An isoleucine set among aspartates on a β-strand marks the site considered here, on a phage head-tail adaptor from Liquorilactobacillus. The binder is a 125-residue nanobody, numbered sequentially along its chain. All structures and binding outcomes below are computed predictions, and none comes from an assay.

Target sequence: MKTYQPYQLTKNCELGTIKSTTNKFTGVSLPGGFVKTKTAHYVPLKRTKAQKYSLLGTTLEHTIEIVIQHQDLTDIDVAHINGADYDIIDNSPDDSSEYITYDILTLKKIEKVGGKSG

Starting binder: QVQLVESGGGSVQAGGSLRLSCAASGRTDSLKLMAWFRQAPGKERENVAVILWRLGSPYYAESVKGRFTISRDNAKNTVYLQMNSLKPEDTAVYYCAAILRGGTSLRDLEKMAYWGQGTQVTVSS

Folding the sequences together gives this model.
Amino acid sequence: MKTYQPYQLTKNCELGTIKSTTNKFTGVSLPGGFVKTKTAHYVPLKRTKAQKYSLLGTTLEHTIEIVIQHQDLTDIDVAHINGADYDIIDNSPDDSSEYITYDILTLKKIEKVGGKSG
Amino acid sequence: QVQLVESGGGSVQAGGSLRLSCAASGRTDSLKLMAWFRQAPGKERENVAVILWRLGSPYYAESVKGRFTISRDNAKNTVYLQMNSLKPEDTAVYYCAAILRGGTSLRDLEKMAYWGQGTQVTVSS
């Protein structure tokens, strides 16, 4: 795993969650809006063409990875980046060195309009 | 601790439908996601669908997209897999899995997830 220095995390995102409401008549949860818990500096983690190919057809297709400084992500499910919300579907601490200093987040964009999934 | 109980497996003709259920009990307020996996004979277990527990966002492997639907019932702490247009290739043991909040990597899902007992789905041609 690559070691990162703080100055290499040049981009900003917001980390938090989406507050939802439950429709009392149908029992369906309706997503509200993004609620920020904190901000974080990040850098995108590039995948090789071979790595991208290995994800084709899986549930991880069309995901992106970002690197943030290691931090507590309790109750944080969503990254807000450039006006778009992303589900944080995986969080892998970078434990390839003697110290855990960075987290790798796997993000999948939440589609805003039409909310159609599967 | 989370306990998972699966039901709904069985035999069906190609083109048919089945609905799997997985009821979760225990520390369900700690759930991050629930998922369905399947393992055909002689093959590695593969993830076919994921539902993020709090937000309800579903994700699918391409081989089942458009045919399978994952959903959940918050009141019953139950996840479902509706399987339509079944093919013989869908024959496998289907497993429900759960991951708790706490940063578990999907790469090590089988080592760190809670698993149900598995239910057989057989699709005959």

Each variant carries swaps in the binder and is compared with the baseline, the best design so far. The starting design has no reliable placement on the target.

The first swap is leucine 55 to valine in CDR2, where no contacts can yet be assigned. Adding it should make predicted binding weaker. The placement stays uncertain, so contacts cannot explain the loss.

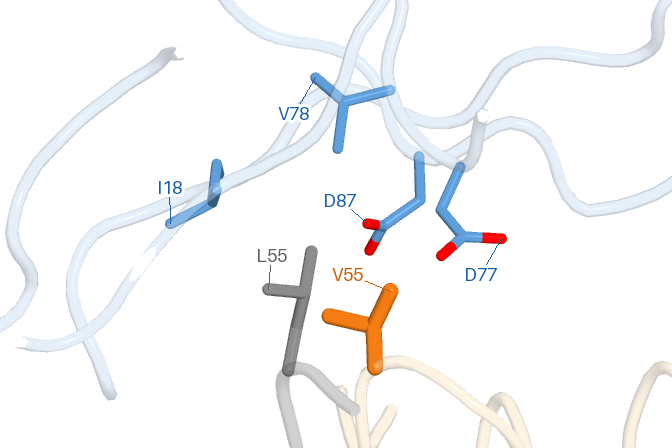
Leucine 55 to valine near target Ile18, Asp77 and Asp87, with the old side chain gray, the new one orange and target residues blue. The close-ups each come from a single predicted structure, whose polar contacts are dashed; a bond that most other predictions lack is treated as absent in the text.

Lysine 32, arginine 54 and leucine 106, one in each CDR and all without assignable partners, change together to phenylalanine. This pushes predicted binding downward. No dependable pose emerges to show why.

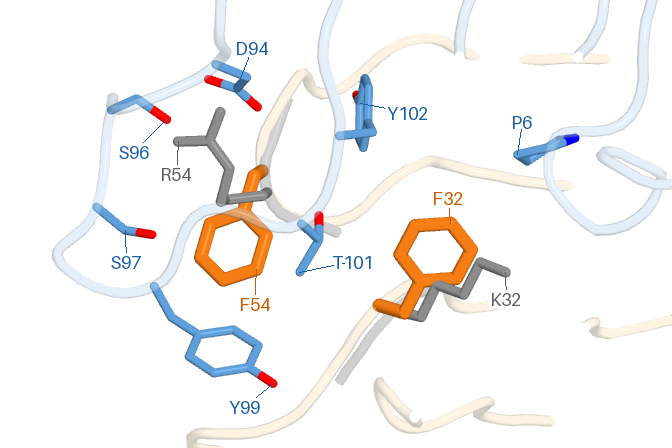
Lysine 32 and arginine 54 to phenylalanine near target Tyr99 and Tyr102, with the old binder overlaid on the new pose.

Lysine 32 to arginine alters the same CDR1 position alone. Predicted affinity increases, and this variant becomes the baseline. The binder now has a defined pose, with Arg32 grazing target Ile88. Since the charge is unchanged, arginine's greater reach and hydrogen-bonding capacity may be responsible, although so faint a contact explains little.

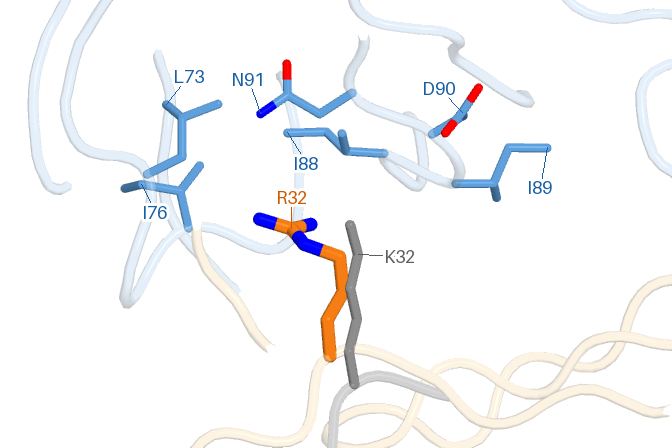
Lysine 32 to arginine near target Leu73, Ile76, Ile88 and Asn91.

Tyrosine 59 to arginine replaces a CDR2 ring that hydrogen-bonds to target Asp87 and lies against Asp87, Ile89 and Lys108. In the model, the swap seems to strongly disfavor complex formation. The pose becomes uncertain, plausibly because nonpolar packing is lost and a positive charge approaches target Lys108.

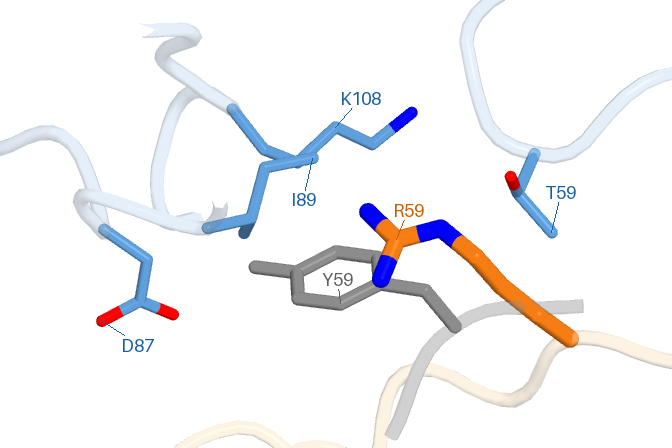
Tyrosine 59 to arginine near target Asp87, Ile89 and Lys108.

Arginine 54 to serine, leucine 55 to glycine and arginine 107 to lysine come together. Binder Arg54 and Leu55 rest on target Asp77, the arginine forming a salt bridge. Arg107, in CDR3, touches target Leu60 and pairs with Glu65, close to the like-charged Arg47. This variant is predicted to bind far more loosely. It has no settled placement, perhaps because the shortened CDR2 side chains cannot reach target Asp77.

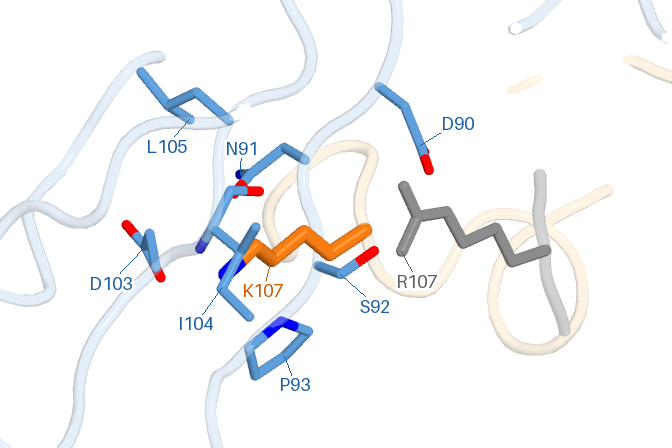
Arginine 107 to lysine near target Asp90 and Ser92, with the variant overlaid on the earlier pose.

Arginine 107 to lysine is then made alone, at the residue contacting target Leu60 and Glu65. Adding it should leave predicted binding about the same. Lys107 only brushes target Asp90 and Ser92, so the old contacts appear dispensable, which implicates the CDR2 swaps in the preceding loss. The baseline keeps arginine.

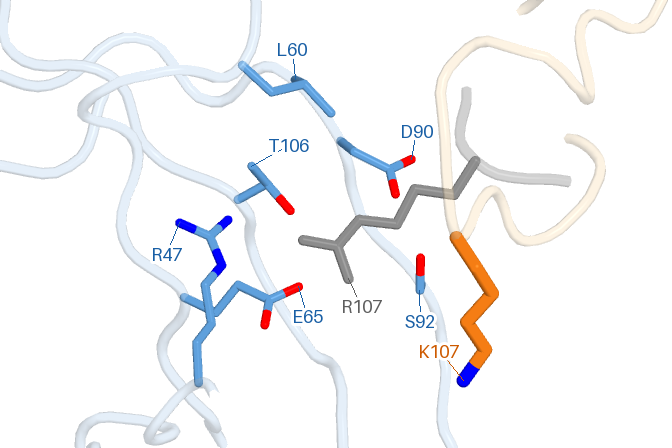
Arginine 107 to lysine among target Leu60, Glu65, Asp90 and Ser92.

Leucine 52 to phenylalanine enlarges a CDR2 residue lying on target Asp87 and Ile89. The swap pushes predicted binding downward. Phe52 meets target Leu60, Ile89 and Asp90 in a different pose, suggesting that the ring does not fit the original arrangement.

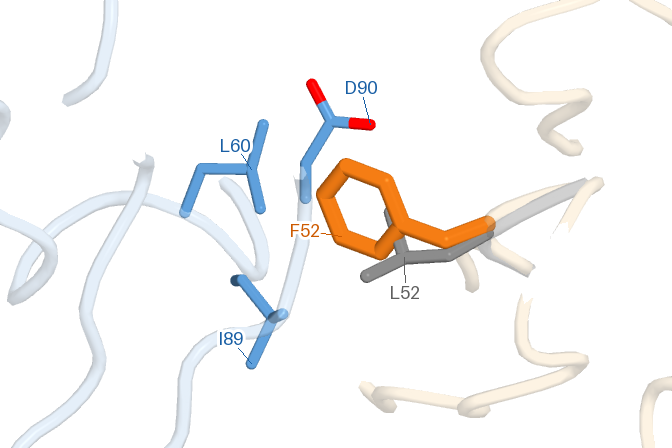
Leucine 52 to phenylalanine near target Leu60, Ile89 and Asp90, with the old binder overlaid on the new pose.

Glycine 56 to phenylalanine accompanies glycine 103 to histidine. The former, in CDR2, has no stable partner, and the latter, in CDR3, skims target Asn91 and Pro93. Predicted affinity decreases sharply, and no reliable pose remains. Either loop may need glycine's small size or flexibility.

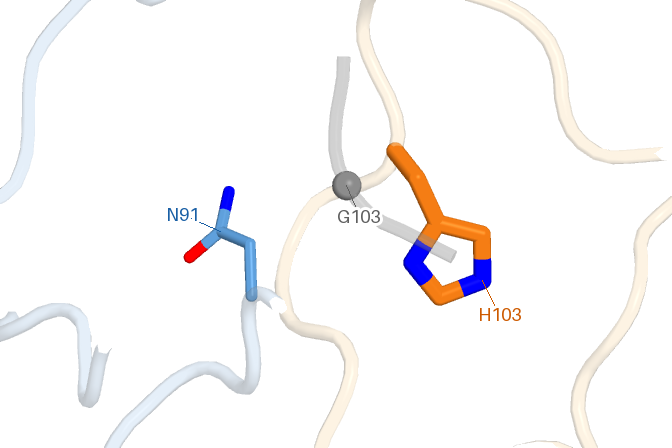
Glycine 103 to histidine near target Asn91, with the variant overlaid on the earlier pose.

Valine 50 to isoleucine is paired with arginine 101 to glutamine. Val50, in CDR2, grazes target Thr59, while Arg101, in CDR3, bonds to the target's Thr74 backbone and pairs with Asp77. Relative to the baseline, the swaps seem to strongly favor the modelled complex, and both are carried forward. Ile50 rests on target Ile89, and Gln101 lies against target Thr74 and hydrogen-bonds to the backbone and side chain of Asp75. Binder Ala61 leaves target Thr58. Better nonpolar burial, the new hydrogen bonds or both could account for the gain.

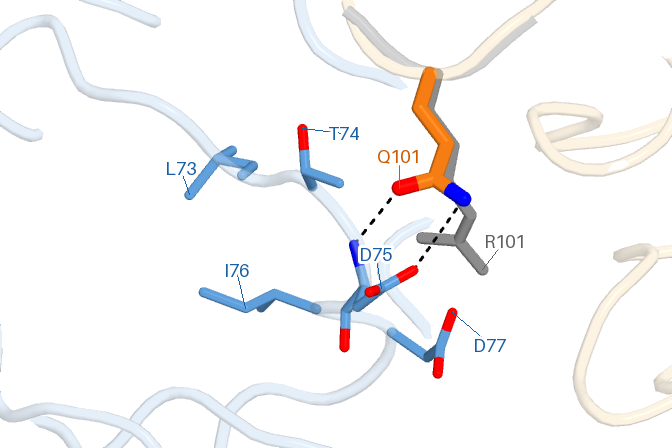
Arginine 101 to glutamine near target Thr74, Asp75 and Asp77.

Glycine 56 to phenylalanine, glutamine 101 to arginine and aspartate 108 to glycine follow. Of the old residues, only Gln101 has steady partners, target Thr74 and Asp75. This variant is predicted to bind more tightly and becomes the baseline. Arg101 bonds to the backbones of target Thr74 and Ile76 and regains the Asp77 salt bridge, while Phe56 and Gly108 make no lasting contact. Binder Arg32 trades a salt bridge with target Asp90 for backbone bonds to Leu73 and Ile76 and packing against Ile88. Binder Arg54 stops packing against target Asp75, and binder Leu106 loses its backbone bond to Asp90. A more positive binder may suit this acidic surface, but no single swap can be credited.

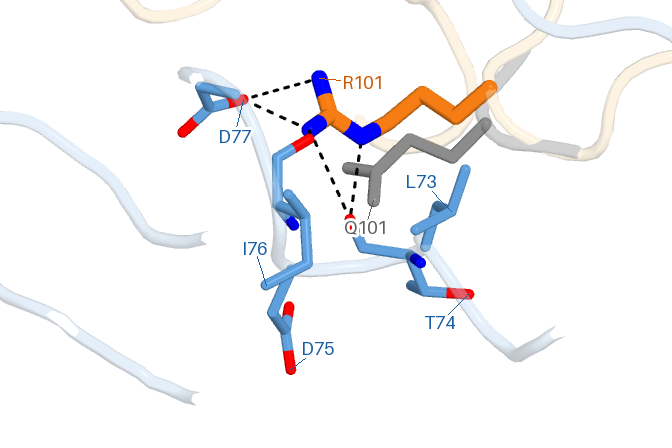
Glutamine 101 to arginine near target Thr74, Ile76 and Asp77.

Tyrosine 59 to glutamate and arginine 101 to histidine replace the ring over target Asp87, Ile89 and Lys108 and a salt-bridge partner of Asp77. Adding them should make predicted binding much weaker. The placement turns unreliable. Glutamate may repel target Asp87, and histidine is probably too short and too weakly charged to replace arginine.

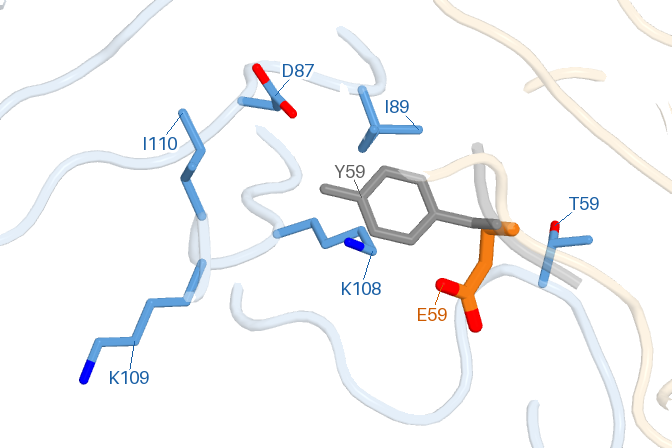
Tyrosine 59 to glutamate near target Asp87, Ile89 and Lys108.

Leucine 33 to serine and arginine 101 to asparagine alter a CDR1 contact with target Ile89 and the bonds to Thr74, Ile76 and Asp77. Together they push predicted binding steeply downward. Ser33 has no stable partner, Asn101 only brushes target Asp75, and binder Lys111 loses its salt bridge to target Asp90. Both replacements seem too short to do the old residues' work.

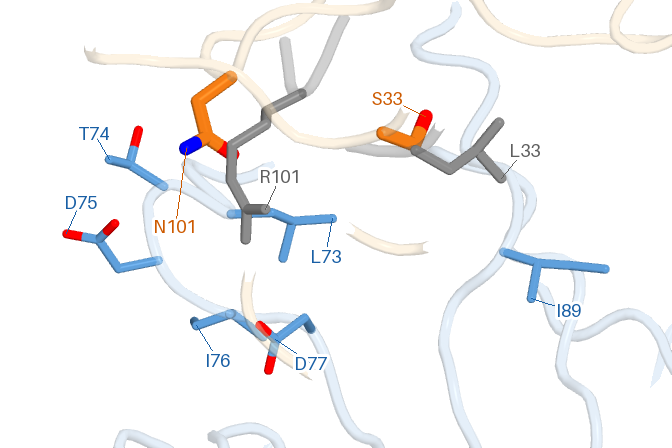
Leucine 33 to serine and arginine 101 to asparagine near target Asp75, Asp77 and Ile89.

Arginine 32 to glycine comes with leucine 52 to isoleucine. Arg32 hydrogen-bonds to target Asn91 and the backbones of Leu73, Ile76 and Ile88, and Leu52 touches target Asp87. Predicted affinity decreases greatly, leaving no defined pose. Loss of the arginine's network is a likely cause, though altered branching at position 52 may contribute.

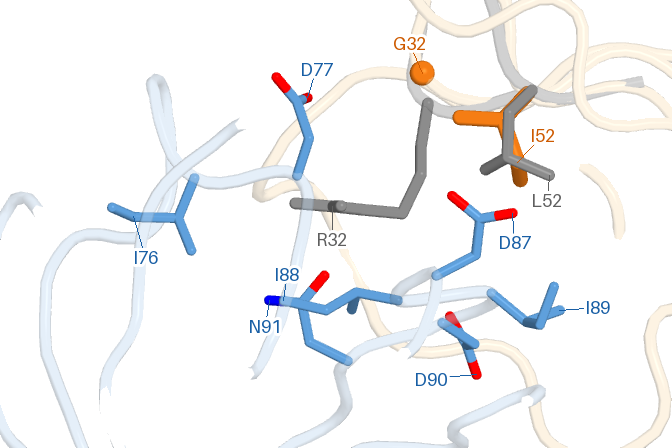
Arginine 32 to glycine and leucine 52 to isoleucine near target Asp87, Ile88 and Asn91, with the variant overlaid on the earlier pose.

Serine 57 to alanine, glycine 103 to aspartate and arginine 107 to glutamate are combined. Ser57 and Arg107 hydrogen-bond to target Asp87 and Ser92 respectively, and Gly103 skims target Asn91. In the model, the set seems to strongly disfavor complex formation. Ala57 merely grazes target Asp87, neither acid finds a steady partner, and binder Arg32 and Arg101 lose bonds to the target backbone. Repulsion by the acidic surface plausibly compounds the lost hydroxyl.

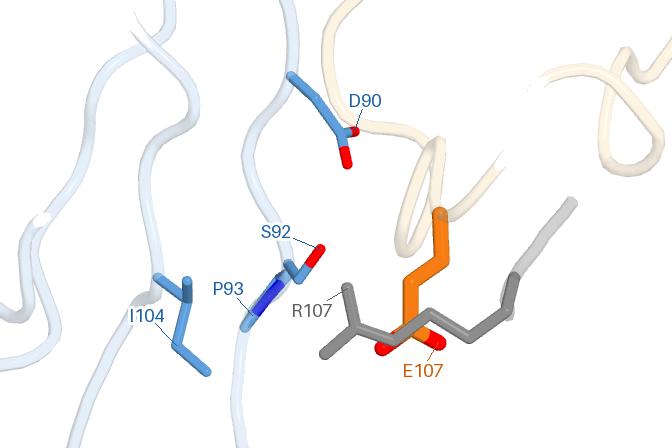
Arginine 107 to glutamate near target Asp90, Ser92 and Pro93.

Arginine 32 to isoleucine and leucine 55 to phenylalanine change the backbone-binding arginine and a residue resting on target Ile18 and Asp77. This variant is expected to bind far more loosely. It cannot be placed reliably, perhaps because isoleucine's side chain donates no hydrogen bonds, although the added ring may also interfere.

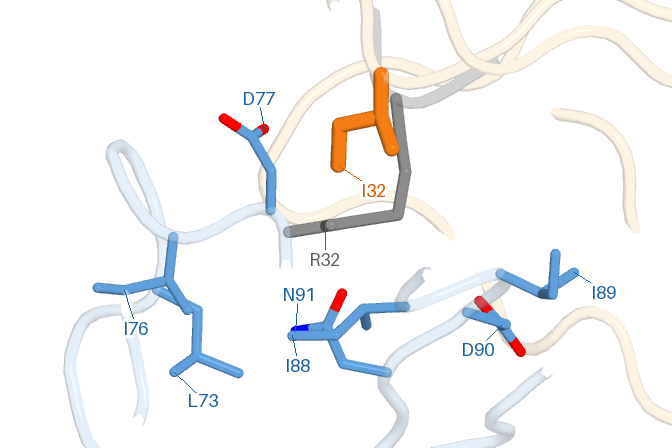
Arginine 32 to isoleucine near target Leu73, Ile76 and Ile88, with the variant overlaid on the earlier pose.

Glycine 102 to asparagine gives a side chain to a CDR3 position that lightly touches target Asn91. Adding it should make predicted binding essentially no different, and the baseline stands. Asn102 hydrogen-bonds to target Asp72, Thr74 and the Leu73 backbone. These bonds may only repay the cost of displacing water.

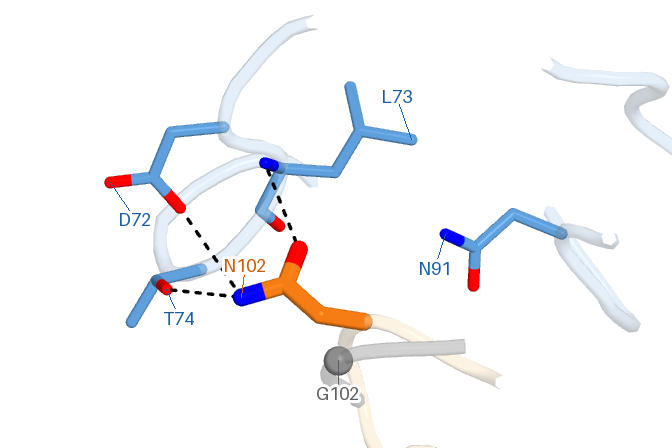
Glycine 102 to asparagine near target Asp72, Leu73 and Thr74.

Arginine 54 to tyrosine and leucine 55 to asparagine replace, respectively, salt bridges to target Asp75 and Asp77 and packing against Ile18 and Asp77. The pair pushes predicted binding downward. Tyr54 lies on target Asp77 and Val78 and bonds to Asp87, which binder Asn55 scarcely reaches and binder Ser57 no longer hydrogen-bonds to. The new contacts apparently do not make up for the lost charge pairing and packing.

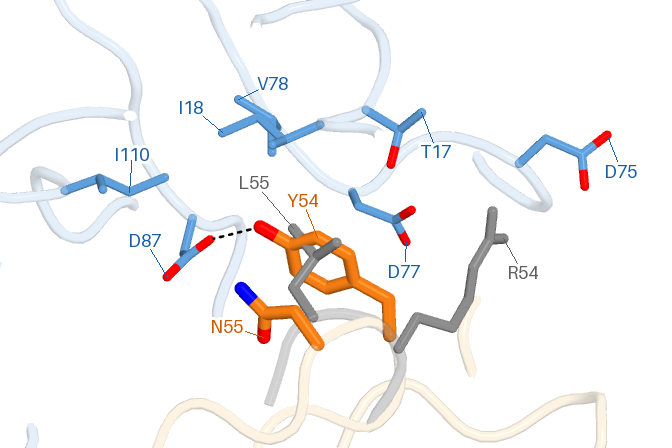
Arginine 54 to tyrosine and leucine 55 to asparagine near target Ile18, Asp77, Val78 and Asp87.

Leucine 55 to glutamine, tyrosine 59 to methionine and isoleucine 99 to asparagine are made together. Leu55 touches target Ile18 and Asp77, Tyr59 covers target Asp87, Ile89 and Lys108, and Ile99, in CDR3, grazes target Asp90. Predicted affinity is roughly maintained, and the swaps are not kept. Met59 still lies against target Ile89 and Lys108, Gln55 bonds to target Asp87, and Asn99 remains marginal. Methionine and glutamine may divide the tyrosine's packing and hydrogen bonding between them.

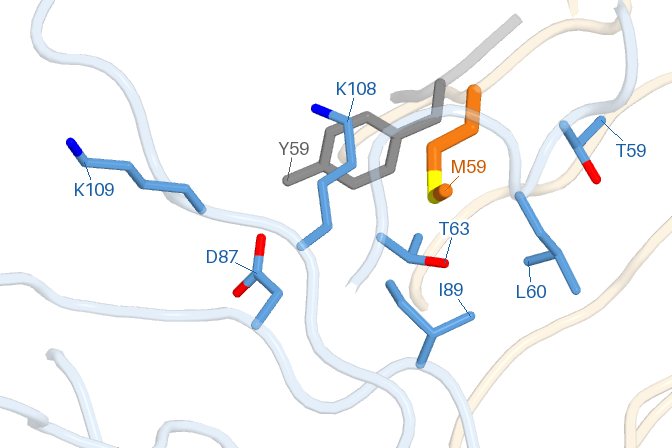
Tyrosine 59 to methionine near target Asp87, Ile89 and Lys108.

The best design overall carries lysine 32 to arginine, valine 50 to isoleucine, glycine 56 to phenylalanine and aspartate 108 to glycine. It has a confidently modelled interface and is predicted to bind far better than the start.

Final binder: QVQLVESGGGSVQAGGSLRLSCAASGRTDSLRLMAWFRQAPGKERENVAIILWRLFSPYYAESVKGRFTISRDNAKNTVYLQMNSLKPEDTAVYYCAAILRGGTSLRGLEKMAYWGQGTQVTVSS

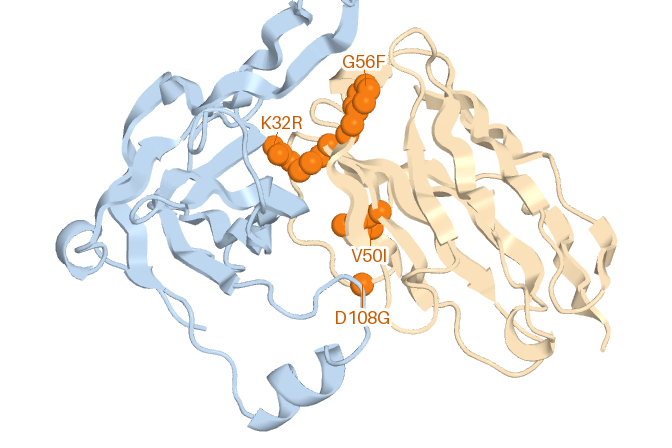
The whole final complex, with the target pale blue, the binder pale orange and side chains that differ from the start as orange spheres.

The predictions favor a binder that covers target Ile89 with nonpolar side chains and meets the surrounding aspartates with positive charges and hydrogen-bond donors. Binder Leu33, Ile50 and Tyr59 supply the cover, with methionine tolerated at 59 in one combination. Arginine at 32, the only gain isolated by a single swap, ties into the target backbone. Binder Arg54 and Arg101 pair with target Asp77, although glutamine also appears workable at 101. Binder Leu52, Ser57 and Tyr59 engage target Asp87, and binder Lys111 pairs with target Asp90.

The predictions disfavor a charge at binder position 59 and phenylalanine at 52. With less certainty, because the swaps come in groups, they also disfavor removing arginine from 32 or 54, placing short polar residues at 33 or 101, enlarging Gly103 and adding acids to CDR3.